The target is an exosome protein from Candidatus Methanosuratincola: MISKVSMSLICHATEDPRKVEQALLNLLPEGMRGSAQIKYTIARGHHGNEIRVASLEEEGTRAKDAVDYMTKLLPPGDLLRLRDEIDRFFDSRSALFIRFEKQKAYAGSLRLSESDDIIRVKISLQLRKGEDTKSRLLEILSLA

The starting binder is a nanobody (VHH), numbered sequentially along the chain: EVQLVESGGGLVQAGGSLRLSCVASGINVRLTLLAWYRQPPGNERDWVATIVAGSTYYADSVKGRFTVSRDNAKNTLYLQMNSLEPEDTATYYCWDFDYKIWGQGTLVTVSS

A model of the two together, with the target as the first chain:
């Protein structure tokens, strides 16, 4: 069971915050966007310069719906890459960390990223005792 | 459980160098968003440096003197501090944005 999905990106000082927010919202089904809550975490240096992390979290049914939406947006080639390289994206705590191209998300499409300018997506599972997390993630992503 | 453990702090003279380590367990430093912060005596924690996907970001006060890096095989984040100044005296912490957890800190004292 998907318990949470967390989507975040670094908002560079020169970026339009509206474009950043739209890139995050585009990962959600349109019907969910109006109620989505984008939060900013500000890492502030001593003299006021800062780095901003924009994030959006969904739980329960909304998290499942968001993940389902993202897998429908991804091209088949990217889904196959996730399947083939799933160990590269899986951490030791039952989370999948996927990276998407930020500019493509802003434009309304979704692609896995090889670059530094990314949206980071953390998919957390609530596991039943004995459940294979890796196998479950592949099933959820329709890669089994 | 997620744990971040800083080390490498100590007493150093102005102009000197020091390397801090943050060893992570229960998370993969390659996948998470990690940062260095510091807390000068009697002050709040200030952001120092962040590394994500190979890109590095620095507070203006440390640019050119500090370098953040990571070693994925050792699951460790580093902060190389050169040209240290008395104003760099602080407890240094690592922070994980994804798991929202702090390390215990390591004290750096820069004497004139």
């Amino acid at each position: 069971m998907i318990s949470k999905v967390s989507m975040s990106l670094i908002c560079h000082a020169t970026e339009d915050p509206r474009k950043v927010e739209q890139a995050l919202l585009n990962l959600l089904p349109e019907g969910m966007r109006g109620s989505a809550q984008i939060k900013y975490t500000i890492a502030r240096g001593h003299h006021g310069n800062e780095i901003r992390v924009a994030s959006l979290e969904e739980e329960g049914t909304r998290a499942k719906d968001a993940v389902d939406y993202m897998t429908k947006l991804l091209p088949p080639g990217d889904l196959l890459r996730l399947r083939d390289e799933i160990d590269r994206f899986f951490d030791s705590r039952s989370a999948l960390f996927i990276r998407f191209e930020k500019q493509k998300a802003y434009a309304g499409s979704l692609r896995l990223s090889e670059s530094d300018d990314i949206i980071r997506v953390k998919i957390s599972l609530q596991l039943r005792k004995g459940e294979d997390t890796k196998s479950r993630l592949l099933e959820i992503l329709s890669l089994a | 459980e997620v744990q971040l453990v800083e080390s490498g702090g100590g007493l150093v003279q102005a102009g000197g160098s020091l390397r801090l380590s943050c060893v992570a367990s229960g998370i993969n430093v390659r996948l998470t968003l990690l940062a260095w912060y510091r807390q000068p005596p009697g002050n709040e924690r200030d952001w120092v440096a962040t590394i994500v996907a190979g890109s590095t970001y620095y507070a203006d006060s440390v640019k050119g003197r500090f370098t953040v890096s990571r070693d994925n095989a050792k699951n460790t984040l580093y902060l190389q501090m050169n040209s240290l100044e008395p104003e760099d005296t602080a407890t240094y912490y690592c922070w994980d944005f994804d798991y929202k957890i702090w390390g215990q800190g390591t004290l750096v004292t820069v004497s004139s």

However plausible they seem, the structures and binding effects described here are only predictions, not measurements.

Problem: What does L33→W, in the binder's CDR1, do to the starting design?

Solution: Predicted affinity falls, so the starting design remains the current lead. Leucine rests against target V53, whereas tryptophan leaves it for target S8, L9 and R120. Binder Y99 also loses its contact with target F97, which suggests that the bulky ring disturbs the surrounding fit.

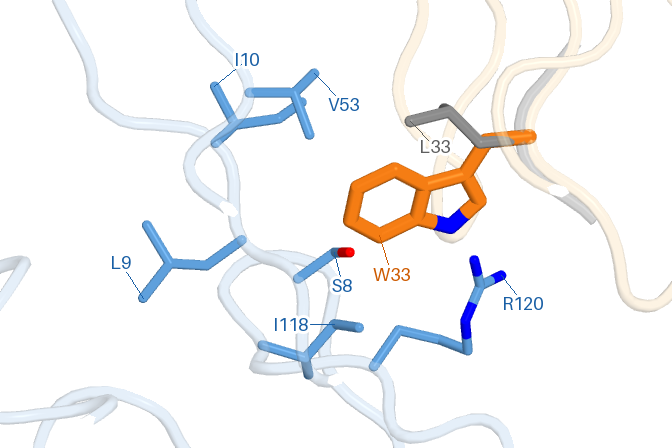
L33→W with target S8, L9, V53 and R120, showing the old side chain in gray, the new one in orange and target residues in blue. The close-ups each come from a single predicted structure, whose polar contacts are dashed; the text counts only contacts that most of the models share.

Problem: How does a variant with Y58→F in CDR2 compare?

Solution: It ranks about the same and is not kept. Tyrosine only grazes target N49, while phenylalanine hydrogen-bonds to it through the backbone, which needs no particular side chain. The hydroxyl appears to matter little here.

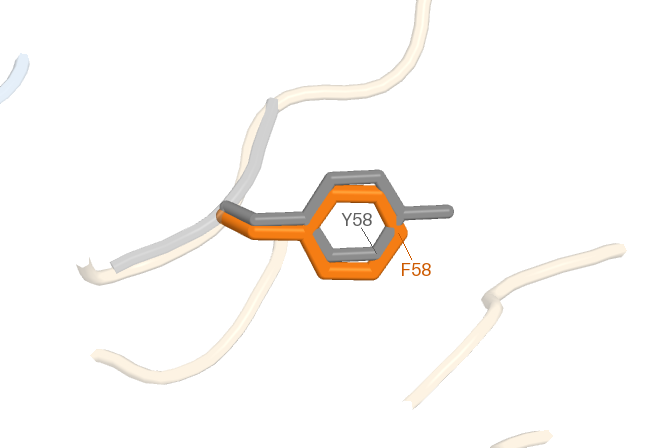
Y58→F, with no target residue near enough to be drawn.

Problem: What follows from Y99→R in CDR3?

Solution: This substitution is expected to reduce affinity greatly, and tyrosine stays. Binder Y99 hydrogen-bonds to target D91 and lies against target R93, F97 and K122. The arginine variant cannot be placed reliably, so its contacts are unknown, but a positive charge plausibly suits these basic neighbours less well than a neutral ring does.

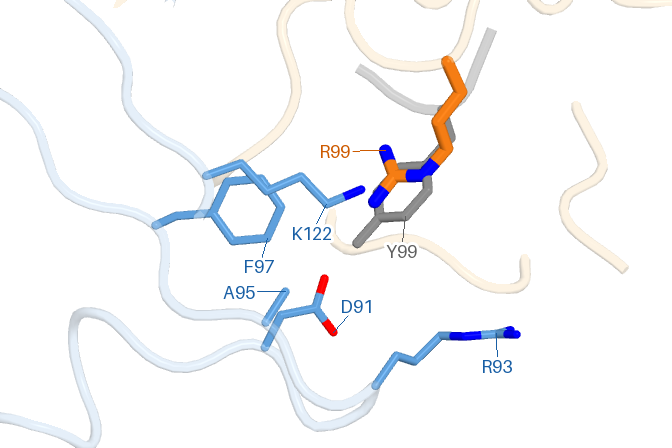
Y99→R beside target D91, R93, F97 and K122.

Problem: What if R30→W in CDR1 is combined with Y99→V?

Solution: The variant ranks far worse and is dropped. In the current lead, binder R30 hydrogen-bonds to the backbone of target R88, despite their like charges, and binder Y99 reaches target D91 and F97. No dependable bound structure emerges for the pair. Valine lacks tyrosine's reach and hydroxyl, but the loss cannot be assigned to either substitution alone.

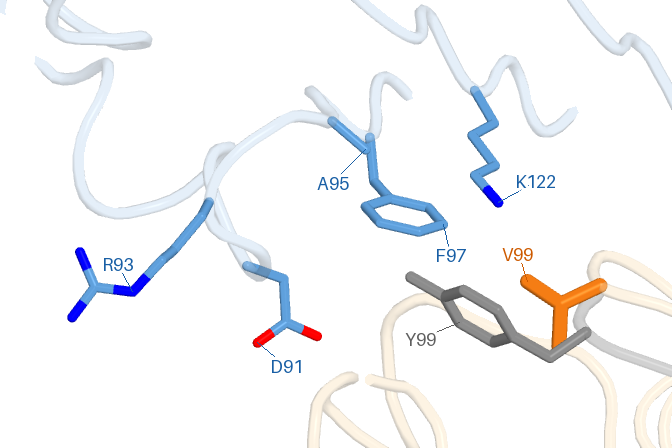
Y99→V with target D91, R93, F97 and K122.

Problem: How does the design respond to G54→D in CDR2?

Solution: Predicted affinity rises, and this variant becomes the current lead. Glycine hardly meets target D116, and aspartate brings a second negative charge close to it, while binder Y99 loses contact with target R93. Neither change looks favorable, so the contacts do not explain the gain.

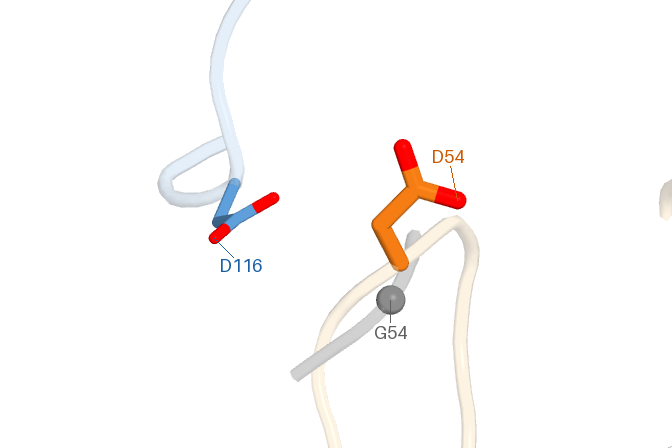
G54→D next to target D116.

Problem: What happens when that charge is reversed by D54→R?

Solution: The reversal is expected to reduce affinity, so D54 stays. Arginine lies against target D116 and forms both a salt bridge and a backbone hydrogen bond with it. Elsewhere, binder V2 and Y99 regain target R93, but binder R70 approaches the like charge of target R99. That repulsion may offset the gains, though the cause is uncertain. An attractive local pair does not guarantee a better design.

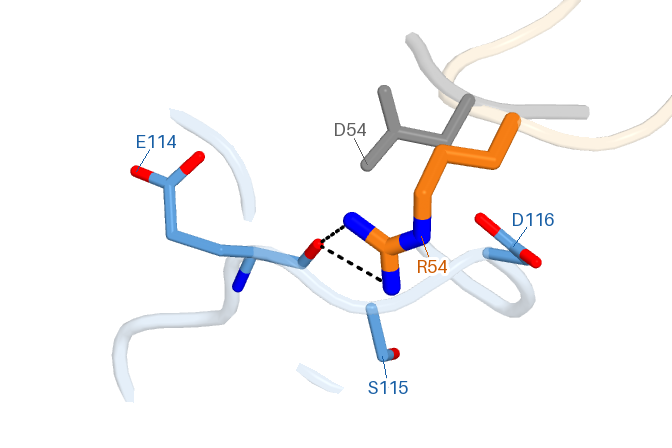
D54→R near target E114, S115 and D116.

Problem: What is the effect of A59→L in CDR2?

Solution: It ranks worse, and alanine is retained. Alanine brushes target G45 and N49, and leucine makes fuller contact with G45. However, binder D46 loses its hydrogen bond and packing with target H46, and binder W47 no longer rests on target R44. The larger side chain seems to gain its contact at the expense of these framework interactions.

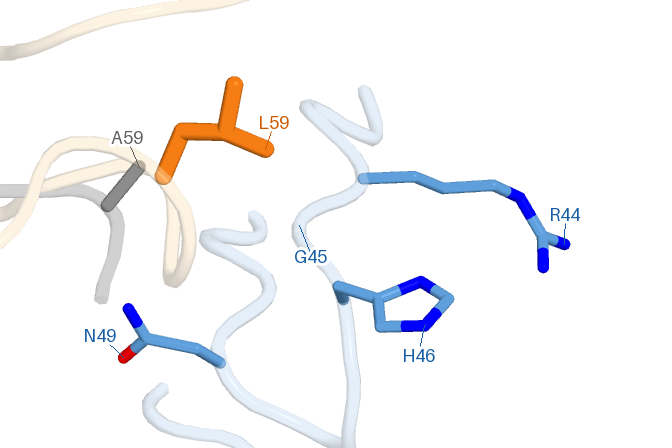
A59→L among target R44, G45, H46 and N49.

Problem: How does S55→T in CDR2 fare together with Y99→R?

Solution: Predicted affinity falls steeply, and neither is kept. Threonine turns serine's marginal contact with target D116 into packing and a hydrogen bond. Arginine forms a salt bridge with target D91, but gives up tyrosine's packing against target F97 and K122 and sits near that lysine's positive charge. Binder D98 also loses its backbone hydrogen bond to target K122. Since Y99→R alone also ranks far worse, it is the likelier cause.

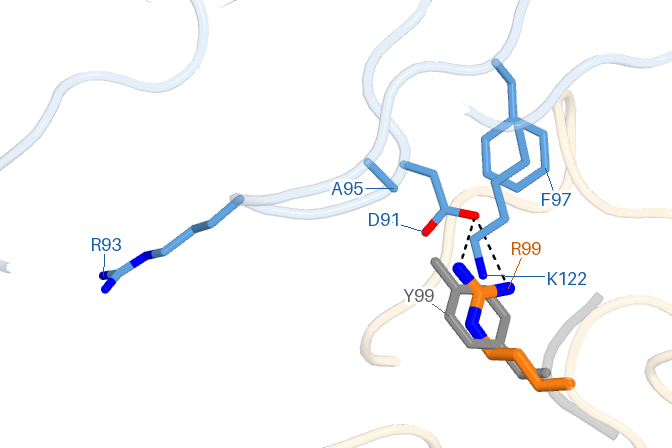
Y99→R shown with target D91, R93, F97 and K122.

Problem: What does R30→E in CDR1 change?

Solution: It is expected to enhance affinity and joins D54 in the current lead. Arginine's packing and hydrogen bond with target R88 disappear, but so does the close approach of two positive charges. Glutamate instead makes a backbone hydrogen bond to target R99. Relief of repulsion is a plausible reason for the gain, which comes even though binder D46 loses its hydrogen bond to target H46.

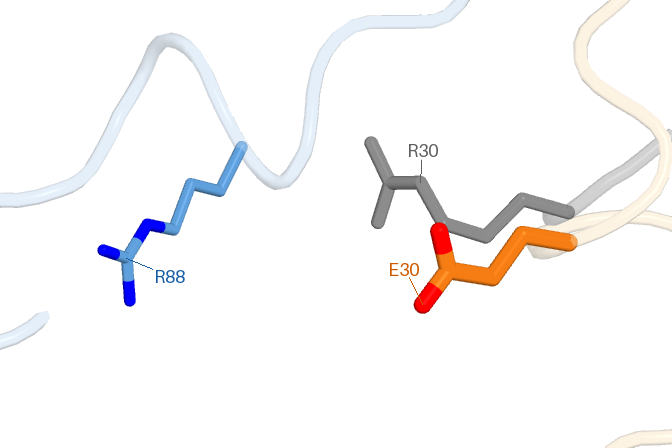
R30→E beside target R88.

Problem: Where does a variant with Y57→F in CDR2 rank?

Solution: It ranks worse than the current lead, which keeps its tyrosine. Both rings sit against target I10, H12 and I51, and the variant even adds some packing elsewhere. The hydroxyl is the only chemical difference, but the contacts do not reveal why it helps.

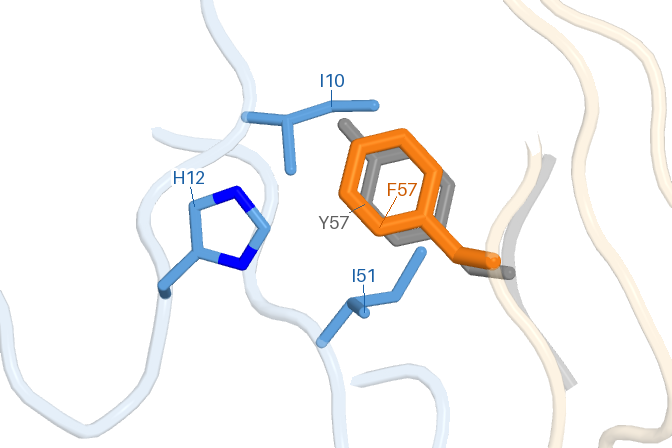
Y57→F against target I10, H12 and I51.

Problem: What comes of pairing G26→F in CDR1 with A53→W in CDR2?

Solution: Together they are expected to reduce affinity sharply, and both are discarded. The small original residues only skim the target, whereas phenylalanine reaches target R93 and tryptophan lies against target R99. Meanwhile binder V52 shifts from target R120 to I10. The rings may displace the loops, or the loss of glycine may strain the backbone, but their separate effects are unknown.

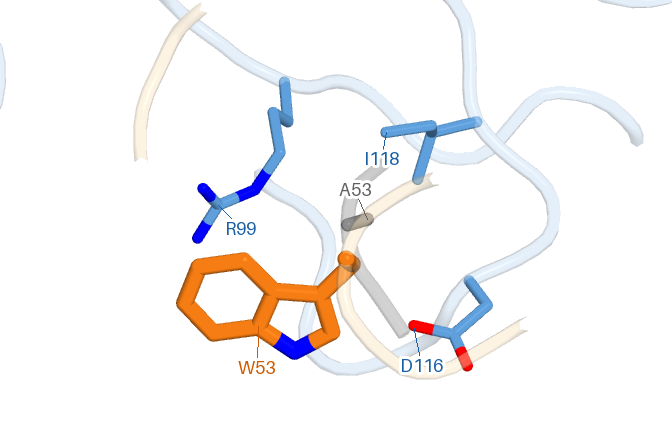
A53→W with target R99, D116 and I118.

Problem: How do V52→L in CDR2 and Y99→L in CDR3 perform together?

Solution: Predicted affinity falls, leaving the current lead unchanged. Binder L52 keeps valine's contact with target R120 and adds target I10 and I118. Binder L99, however, loses tyrosine's hydrogen bond to target D91 and its contact with target F97, and scarcely reaches K122. Neighbouring binder D98 also loses its hold on target F97 and K122. The CDR3 losses may outweigh the added packing, although neither substitution is tested alone.

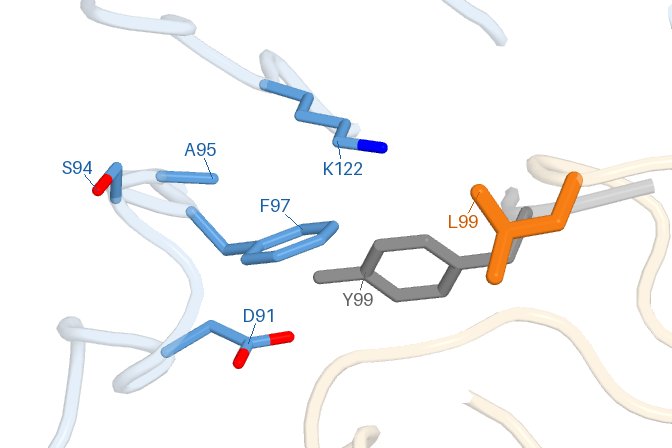
Y99→L near target D91, F97 and K122.

Problem: What results from D54→Y in CDR2 with D98→S in CDR3?

Solution: This variant ranks far worse and is set aside. Binder D54 now has only a glancing contact with target D116. Binder D98 is much more engaged, with a salt bridge to target R120, packing against target F97 and a backbone hydrogen bond to target K122. The variant's binding position is uncertain. Losing the salt bridge is a reasonable suspect, but the pair does not isolate it.

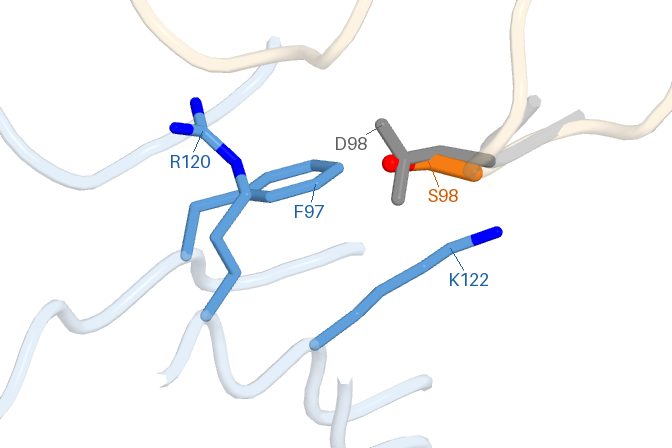
D98→S with target F97, R120 and K122.

Problem: What does D98→R do on its own?

Solution: Predicted affinity falls a long way, so aspartate stays. No trustworthy complex is obtained from which to read new contacts. The substitution puts a positive charge where an acid faces target R120 and K122, probably replacing attraction with repulsion.

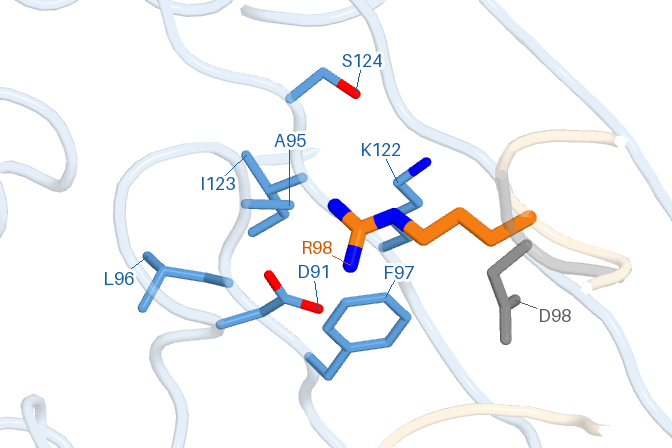
D98→R laid onto the earlier design's pose, with target D91, F97, K122 and S124.

Problem: How does Y57→N in CDR2 affect the design?

Solution: It is expected to reduce affinity and is not adopted. Tyrosine covers target I10, H12 and I51, which the short, polar asparagine only just reaches. New contacts elsewhere, such as binder W47 with target E50, apparently do not make up for uncovering this largely hydrophobic patch.

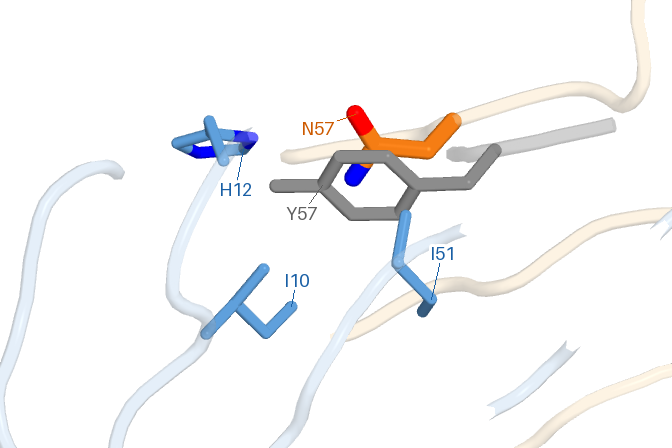
Y57→N beside target I10, H12 and I51.

Problem: What happens when CDR1 takes both E30→W and T32→H?

Solution: Predicted affinity rises, and both enter the current lead. Tryptophan lacks glutamate's backbone hydrogen bond to target R99 and makes only light contact with target R88 and R99. Histidine keeps threonine's contact with target F97 and adds packing and a hydrogen bond with target D91, while binder Y99 lets go of both residues. Hydrogen bonds also form from binder N28 to the backbone of target F90 and from binder D46 to target H46, and binder L33 meets target V53 again. Histidine seems to take over part of tyrosine's role, but the credit belongs to the pair.

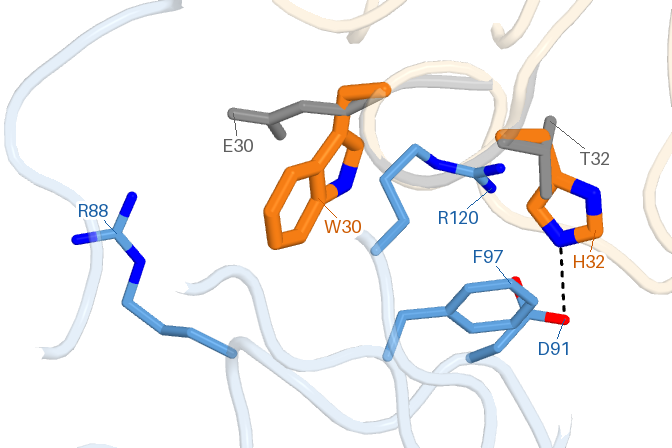
T32→H and E30→W with target R88, D91, F97 and R120.

Problem: What is the outcome of Y57→E in CDR2?

Solution: The variant ranks worse, and Y57 remains. Glutamate still lies against target H12 and I51 but loses I10, and the hydrogen bond between binder D46 and target H46 disappears. A charged, flexible side chain is probably a poorer match than tyrosine for a surface lined with isoleucines.

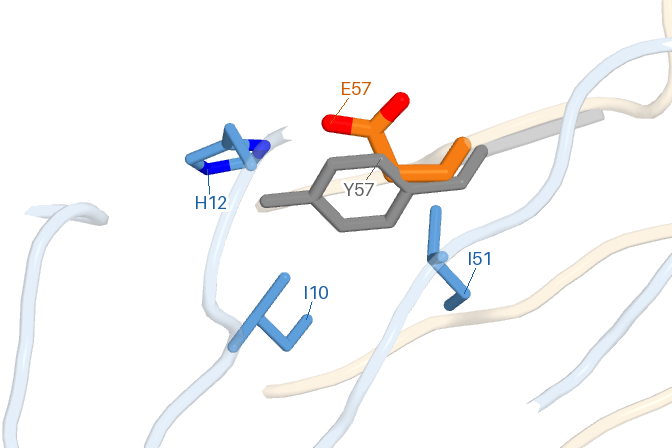
Y57→E near target I10, H12 and I51.

Problem: How does D98→Y in CDR3 compare with the current lead?

Solution: It is expected to reduce affinity greatly and is rejected. The variant cannot be positioned on the target with confidence. Tyrosine could in principle pack against target F97, as aspartate does, but it cannot supply the salt bridge to target R120. Every replacement tried here removes that charge and ranks far worse, which points to a need for the acid.

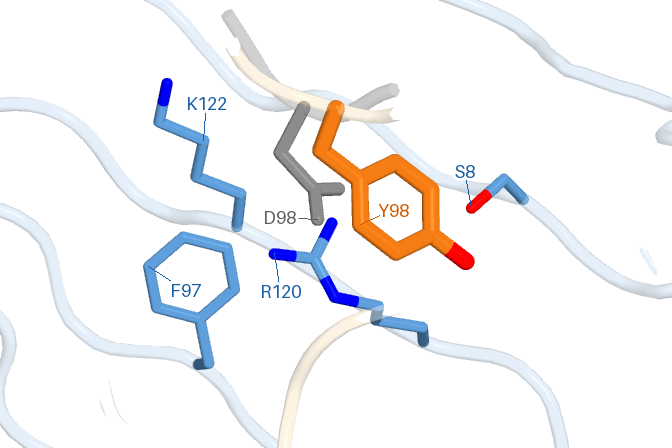
D98→Y with target S8, F97, R120 and K122.

The best design overall carries G54→D, R30→W (by way of glutamate) and T32→H. It ranks far better than the starting design, and its interface is predicted with confidence.

Its sequence is: EVQLVESGGGLVQAGGSLRLSCVASGINVWLHLLAWYRQPPGNERDWVATIVADSTYYADSVKGRFTVSRDNAKNTLYLQMNSLEPEDTATYYCWDFDYKIWGQGTLVTVSS

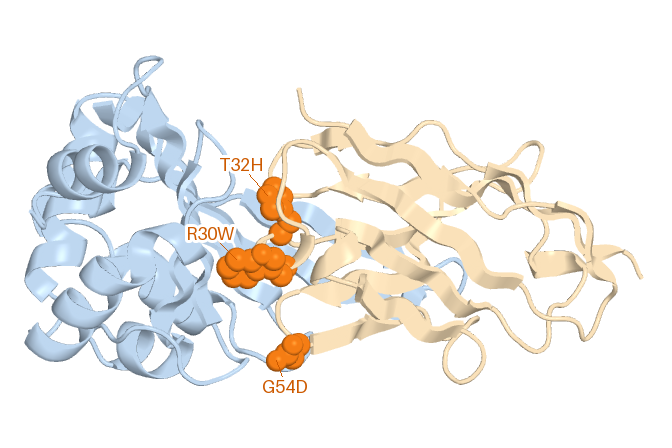
The whole final complex, with the target in pale blue, the binder in pale orange and the side chains that differ from the start as orange spheres.

The predictions favor a binder that meets target D91, F97, R120 and K122 with both charge pairing and packing. The clearest preferences are aspartate at binder position 98, opposite target R120, and tyrosine at 99, against target K122. In CDR1, binder L31 supplies hydrophobic contact with target F89 and F97, and binder H32 offers a ring that can also hydrogen-bond to target D91. That histidine is favored in combination with binder W30, at a position where arginine, close to target R88, ranks below glutamate.

Along the target's strands, the models favor tyrosine at binder position 57, over target I10, H12 and I51, and leucine rather than tryptophan at 33, against target V53. Aspartate is preferred to glycine or arginine at binder position 54, for reasons the contacts leave open. The framework also takes part, with binder D46 at target H46, binder W47 across target A43 to G45 and I51, and binder D60 at target N49, although no substitution tests these positions.

The predictions argue against positive charge at binder positions 54, 98 and 99, and against added bulk at 33, at 59, or at 26 and 53 together. On this target, a new local contact often comes with a loss elsewhere, so each substitution is best judged across the whole interface.